Editing a minibinder against a Pinibacter carboxypeptidase-like regulatory domain-containing protein

The target was a carboxypeptidase-like regulatory domain-containing protein from Pinibacter.

Target sequence, possibly a single domain: MRALLTGMFLSGLTVFGFAKANTQCNGTVEDKITGQPVEGAVVILKNKADNHVFKTITAANGKFIFPSIKAGSYETIVNFLDYNKKQKDIVVKSGAENKLDLKVSLSANAEIKEISPVK

Starting binder sequence: SDEDLEKLSEEELRDEIRQVLIKLVSIPADDPDVPGYIKRLKKLTKTFKRKFKGEGKEPLYRLARIMLSAAKFLDSPEVRQILRDEVRKLMANN

Modelled complex:
């Protein structure tokens, strides 16, 4: 099999899979008012070209990871309790660090309802 | 059933919460019983918070709140896998 001459001329395999390779996107969700990490938030990336949707949940330190998503432009949505709002867009690039740090305004609707004492 | 929650001991209430968490990650997201389990989990966590001073850092209570926050996304395989893993960790920790 002599695939060496046919497939390997252009700097190896990175050229063949670069545009289609899945990659990682990670980041944090913080409450903009308190500065505290938001655990249990659902972070949603919706691909603007094909509407494919990826979802993940933030951990105790507010961190999240999308371990394998395709490169492209994405809308970002954060859902937590009654909070459900579009955030900044992100361009996810193969072979690059894709970091998405989000600050959300959870104040009165989410945290005050949770914290209010039960009589 | 709702009136029975006030009679539960702390450990019985914890057992009820654990059982509902396990069920929610085990049955299909479109199971007709899912809304009932979510409603029951809401009542259980509210009762737990009231009777036991709402310890916000207690692992079982935290996971119950996370489950309630993410409940509308139980049809997402990614979300379900994360929640199932958290339930598994909780059960292994006793």

Every structure and binding outcome here came from computation, not from experiment.

The first step, F73->V in helix 4 of the binder, ranked far lower than the starting design, which served as the reference. F73 had rested against target V42, I44, K55 and N79, all on strands. With valine, no binding arrangement could be predicted reliably. A short, branched side chain probably could not cover the surface that the flat ring had covered.

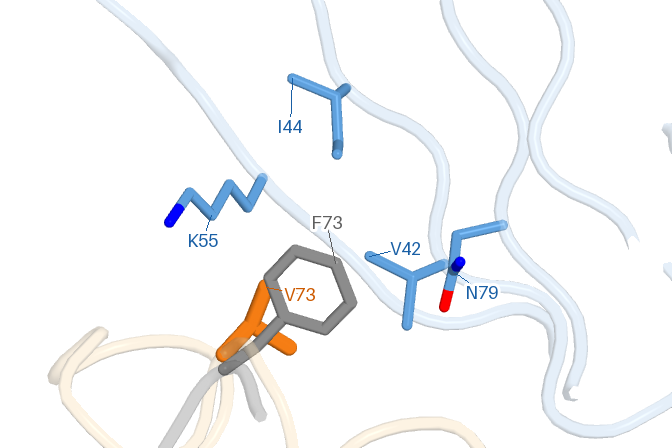
Binder F73->V with target V42, I44, K55 and N79, showing the old side chain in gray, the new one in orange and target residues in blue. Throughout, dashed lines are the polar contacts of just the one model drawn; the description keeps to bonds found in a majority of the models.

F73->N left predicted affinity about the same, and the reference was kept. Asparagine still touched target V42 and K55, lost I44, and formed hydrogen bonds with K55 and N79. Those polar contacts appeared to make up for the smaller hydrophobic surface.

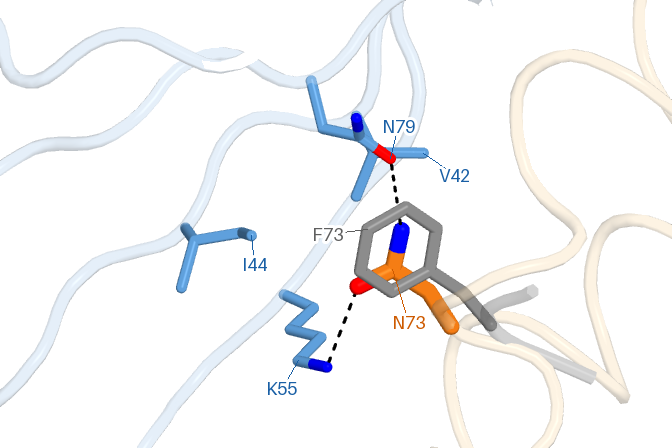
Binder F73->N beside target V42, I44, K55 and N79.

S76->N, in a binder loop, scored below the reference. Serine had only grazed target K55, whereas asparagine lay against it and the binder shifted. The closer contact may have come at the expense of the fit elsewhere.

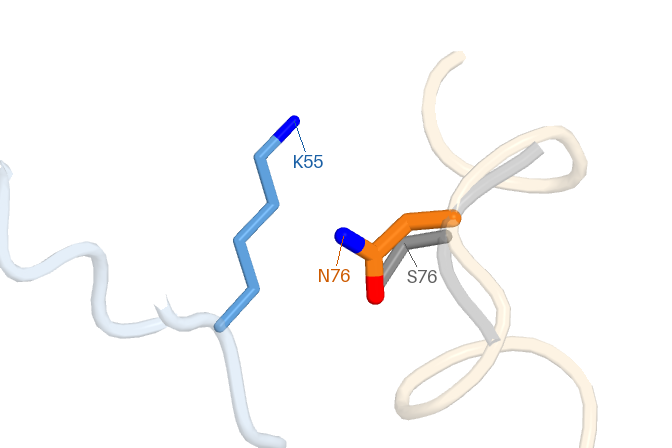
Binder S76->N beside target K55.

I66->V + F73->L, both in helix 4, gave far lower predicted affinity. Binder I66 had contacted target E39 and G40, and F73 the patch around target V42, but the variant could not be placed with confidence. This step alone could not divide the loss between the edits.

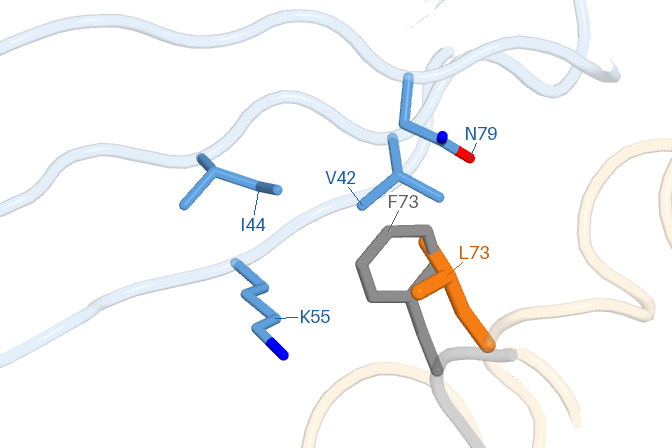
Binder F73->L with target V42, I44, K55 and N79.

F73->Y ranked lower than the reference. Tyrosine kept the ring's contacts with target V42, I44, K55 and N79 and added a hydrogen bond to target N84. The binder also moved, which suggested that accommodating the hydroxyl cost more than the new bond returned.

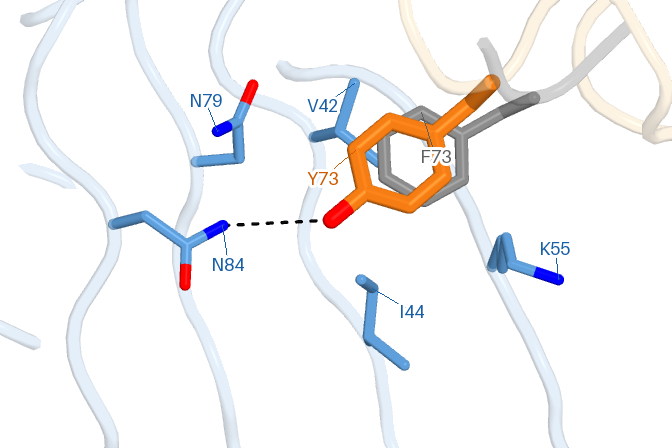
Binder F73->Y with target V42, I44, K55, N79 and N84.

F73->L on its own scored far below the reference. No dependable complex was modelled, so this edit was enough to cause a large loss without I66->V. Leucine is hydrophobic and close to asparagine in size, yet only asparagine had been tolerated. The patch around target V42 and N79 seemed to prefer a flat group, ring or amide, to a branched aliphatic one.

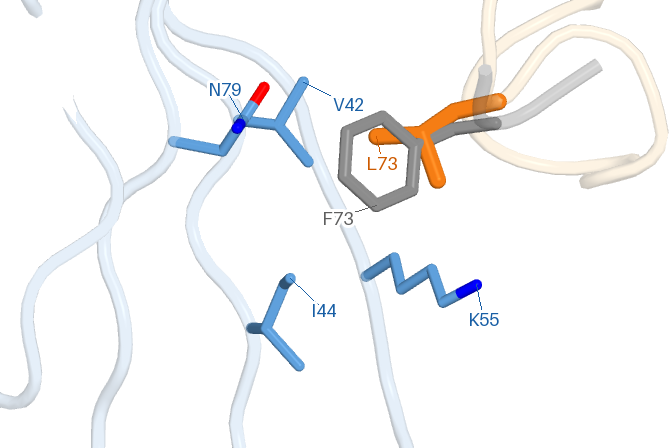
Binder F73->L beside target V42, I44, K55 and N79.

L83->A, in binder helix 5, was expected to reduce affinity greatly. Leucine had leaned on target I57, and with alanine the binder's position became uncertain. Cutting the side chain to a methyl group probably removed hydrophobic cover from I57, though it may also have loosened the binder's own helix packing.

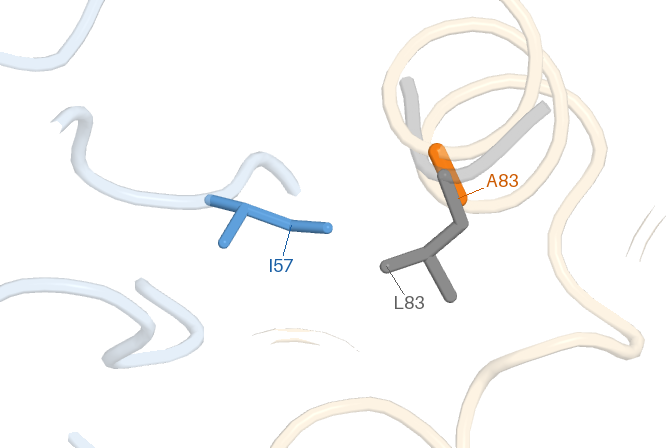
Binder L83->A beside target I57.

Predicted affinity was lower with R62->N, in helix 4. Arginine had formed a salt bridge with E39 in a target loop. The shorter, neutral asparagine found no lasting partner and the binder shifted, consistent with the charge pair helping to hold this arrangement.

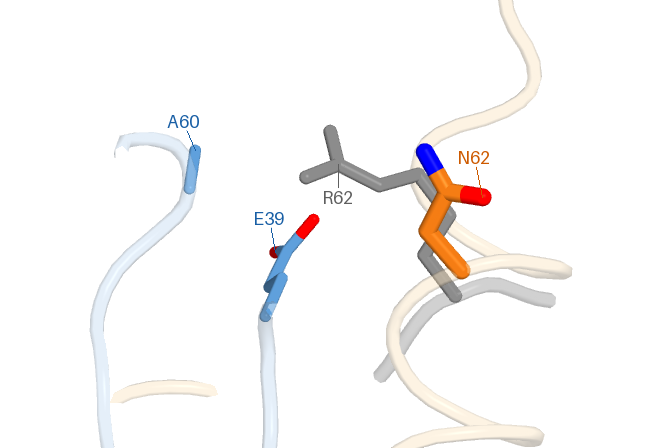
Binder R62->N with target E39 and A60.

R65->L + V79->Y ranked far lower. Binder R65, in helix 4, had made no stable target contact, while V79, in helix 5, had sat against target I57. The variant had no reliable placement. Crowding by the bulky tyrosine was plausible, but neither edit was tested alone.

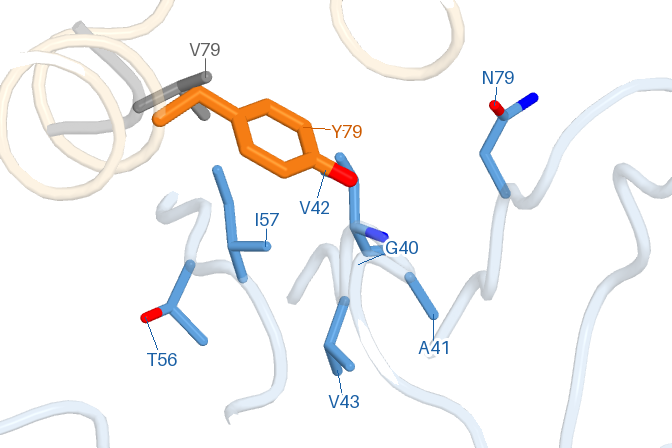
Binder V79->Y, laid onto the earlier design's pose, with target G40, A41, V42, V43, T56, I57 and N79.

F73->P scored far below the reference, which was still the starting design. The ring's contacts around target V42 gave way to an uncertain complex. Proline lacks both a projecting flat group and a backbone NH, so it probably left the patch uncovered and disturbed helix 4.

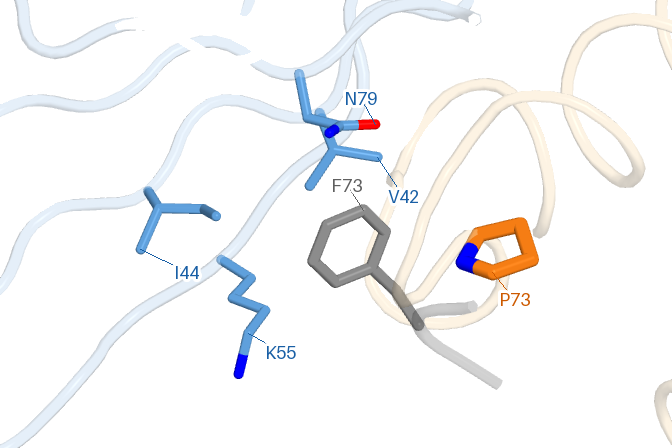
Binder F73->P, laid onto the earlier design's pose, with target V42, I44, K55 and N79.

K46->I + F73->H ranked higher and became the reference. Histidine gave up target I44 but stayed against V42, K55 and N79 and formed hydrogen bonds with the latter two, combining a flat ring with polar atoms. In helix 3, K46 had had no regular partner, whereas I46 met target loop residues I112, K113 and E114. The binder shifted, bringing its K43 against target E114, its R65 into a hydrogen bond with the backbone of target A110, and its D2 near the like charge of E114. Both edited positions gained contacts, so neither could take sole credit.

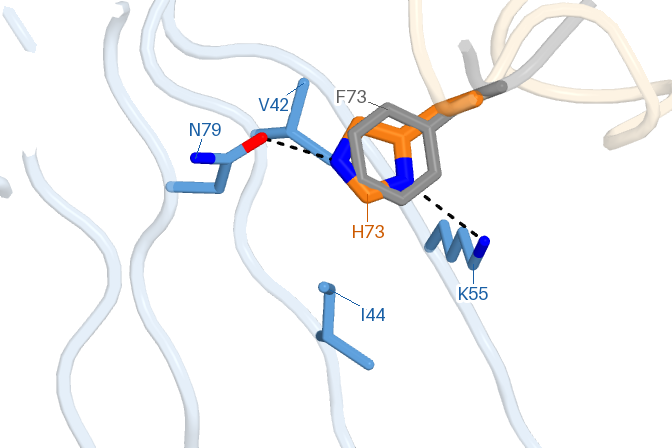
Binder F73->H with target V42, I44, K55 and N79.

D2->H, in helix 1, scored about level with the new reference and was not kept. It removed the negative charge near target E114, and histidine made no lasting contact. Any repulsion there had apparently cost little.

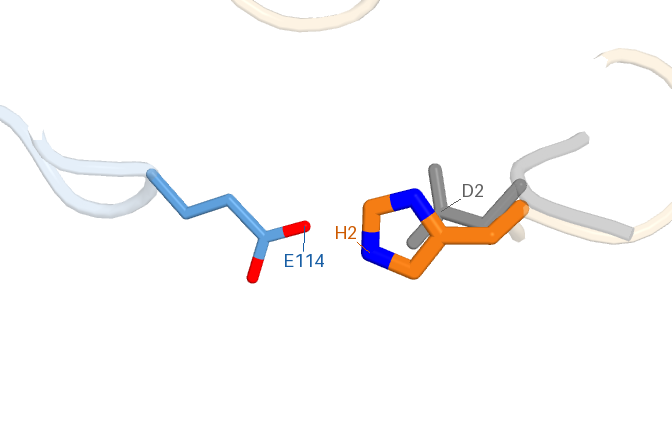
Binder D2->H with target E114.

S69->T, in helix 4, gave far higher predicted affinity and was carried forward. Serine had hydrogen-bonded to the backbone of target G40 and L81 and touched F80 and L81. Threonine kept the L81 bond and the F80 contact, lost the G40 bond, and reached target V42 and N79. Its extra methyl group probably filled space against the strands while the hydroxyl still held the loop. Elsewhere, binder K72 gained a hydrogen bond to the backbone of target L81, binder D2 and K43 parted from target E114, and binder I46 lost target K113.

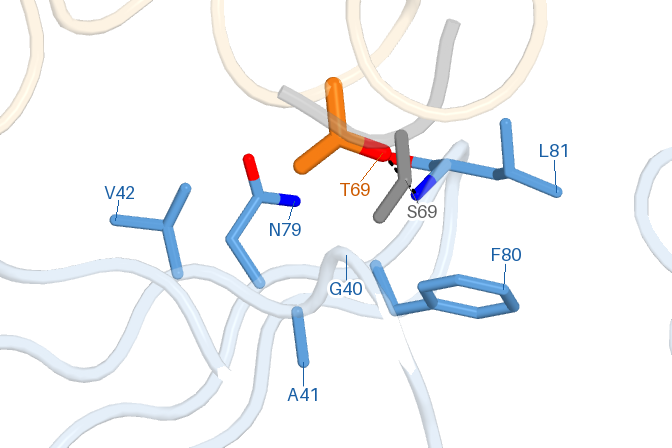
Binder S69->T with target G40, A41, V42, N79, F80 and L81.

With L68->I, in helix 4, the ranking was essentially unchanged, so leucine stayed. Isoleucine retained the contact with target L81 and added target I112, which binder R65 also reached, but binder T69 lost target V42. These changes may have offset one another.

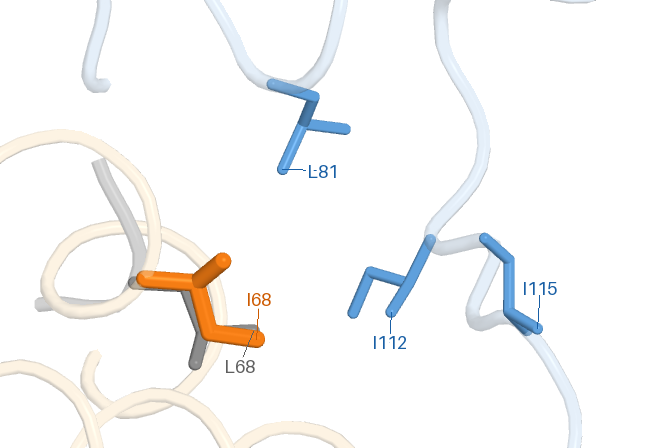
Binder L68->I with target L81, I112 and I115.

V79->I, in helix 5, was expected to enhance affinity and joined the reference. Valine had touched target K55 and I57, yet isoleucine held no persistent target contact. The binder settled differently, with E11 in its helix 2 meeting target A60 and R14 forming a salt bridge with target E39. Binder R62 lost its own bridge to E39, binder I46 left target E114, and the binder's H73 side chain lost its hydrogen bond to target K55. The benefit therefore seemed indirect, perhaps arising from altered packing between the binder's helices.

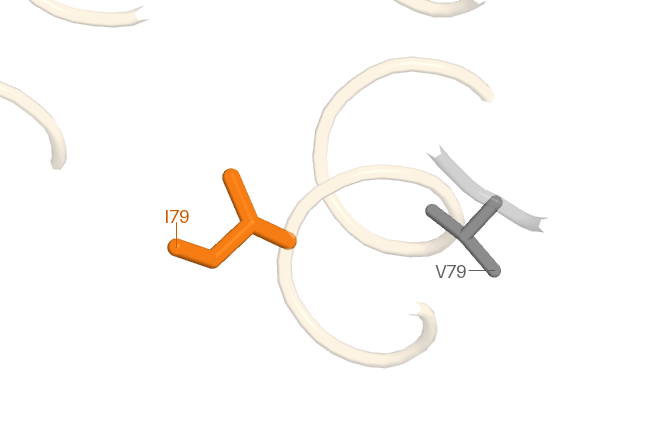
Binder V79->I, with the old binder laid onto the new pose and no target residue close enough to be drawn.

V25->I, in helix 2, made little difference to predicted affinity and was set aside. Valine had touched target K55, and the longer isoleucine also reached target V42 and I57. The contacts did not explain why this wider coverage brought no gain.

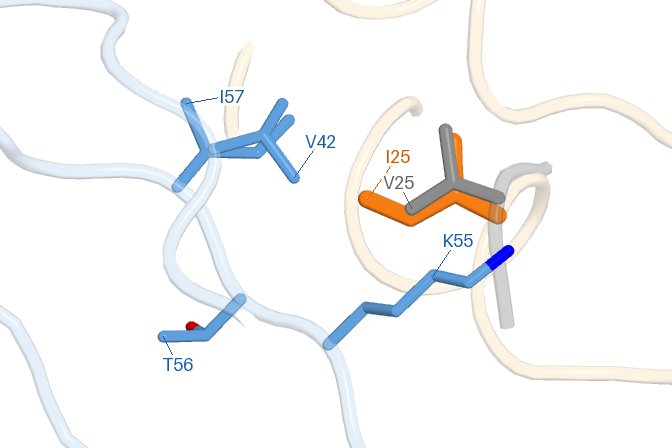
Binder V25->I with target V42, K55, T56 and I57.

K72->L, in helix 4, ranked alongside the reference, and lysine was retained. Leucine gave up the hydrogen bond to the backbone of target L81 and only brushed target N79 and L81. That bond therefore looked dispensable.

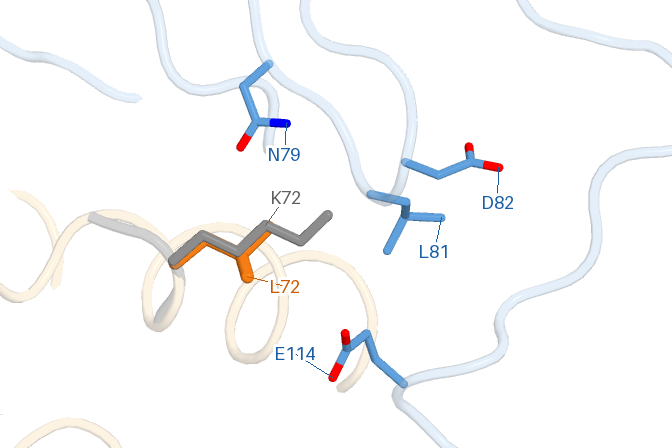
Binder K72->L with target N79, L81, D82 and E114.

A64->E + K72->P, both in helix 4, scored far below the reference. Alanine had lain against target I115 and lysine had bonded to the backbone of target L81, but neither replacement kept a partner. As the binder moved, its E11 and R14 lost target A60 and E39, while its R62 and H73 regained their bonds to target E39 and K55. A charge beside hydrophobic I115, a proline within the helix, or both could have been responsible.

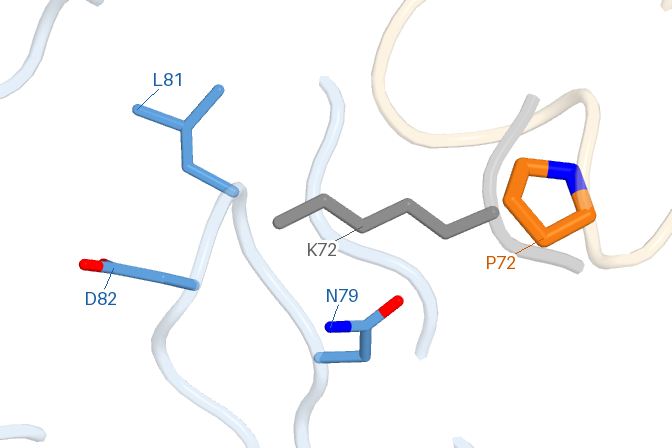
Binder K72->P with target N79, L81 and D82.

The best design overall carried K46->I + S69->T + F73->H + V79->I. It ranked far higher than the start, and its interface was predicted with confidence.

Final binder sequence: SDEDLEKLSEEELRDEIRQVLIKLVSIPADDPDVPGYIKRLKKLTITFKRKFKGEGKEPLYRLARIMLTAAKHLDSPEIRQILRDEVRKLMANN

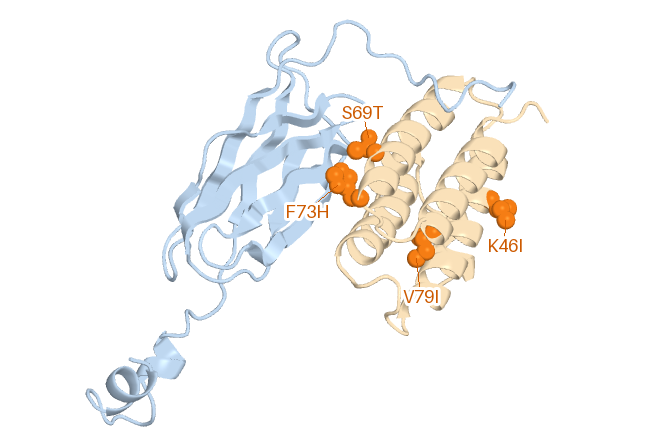
The whole final complex, with the target in pale blue, the binder in pale orange and side chains that differ from the start as orange spheres.

Taken together, the predictions favored a binder that laid helices 2 and 4 across the target's strands and neighboring loops. At binder position 69 they favored threonine, with a hydroxyl for the backbone of target L81 and a methyl group to help pack against V42, N79 and F80. At position 73 they favored a flat side chain over target V42, K55 and N79. Phenylalanine and asparagine were comparable, and histidine served in the best design, although its contribution was never separated from that of K46->I. At binder position 79, isoleucine was preferred to valine despite having no lasting target contact.

Around these positions, the modelled interface paired target E39 with an arginine, first binder R62 and finally R14. Binder R18, I22, V25 and S26 followed the target strand from K55 to A59 through packing and hydrogen bonds to its backbone. Binder I66 covered target E39 and G40, binder R65 met target F80 and L81, and binder Y61, A64 and L68 offered nonpolar surface to target I115. Most of these were not tested individually.

The predictions disfavored valine, leucine, proline and, less severely, tyrosine at binder position 73, along with alanine at 83 and asparagine at 62 or 76, all tested in the starting design. They also disfavored the pairs R65->L + V79->Y and A64->E + K72->P. An added contact or hydrogen bond did not by itself mean higher predicted affinity.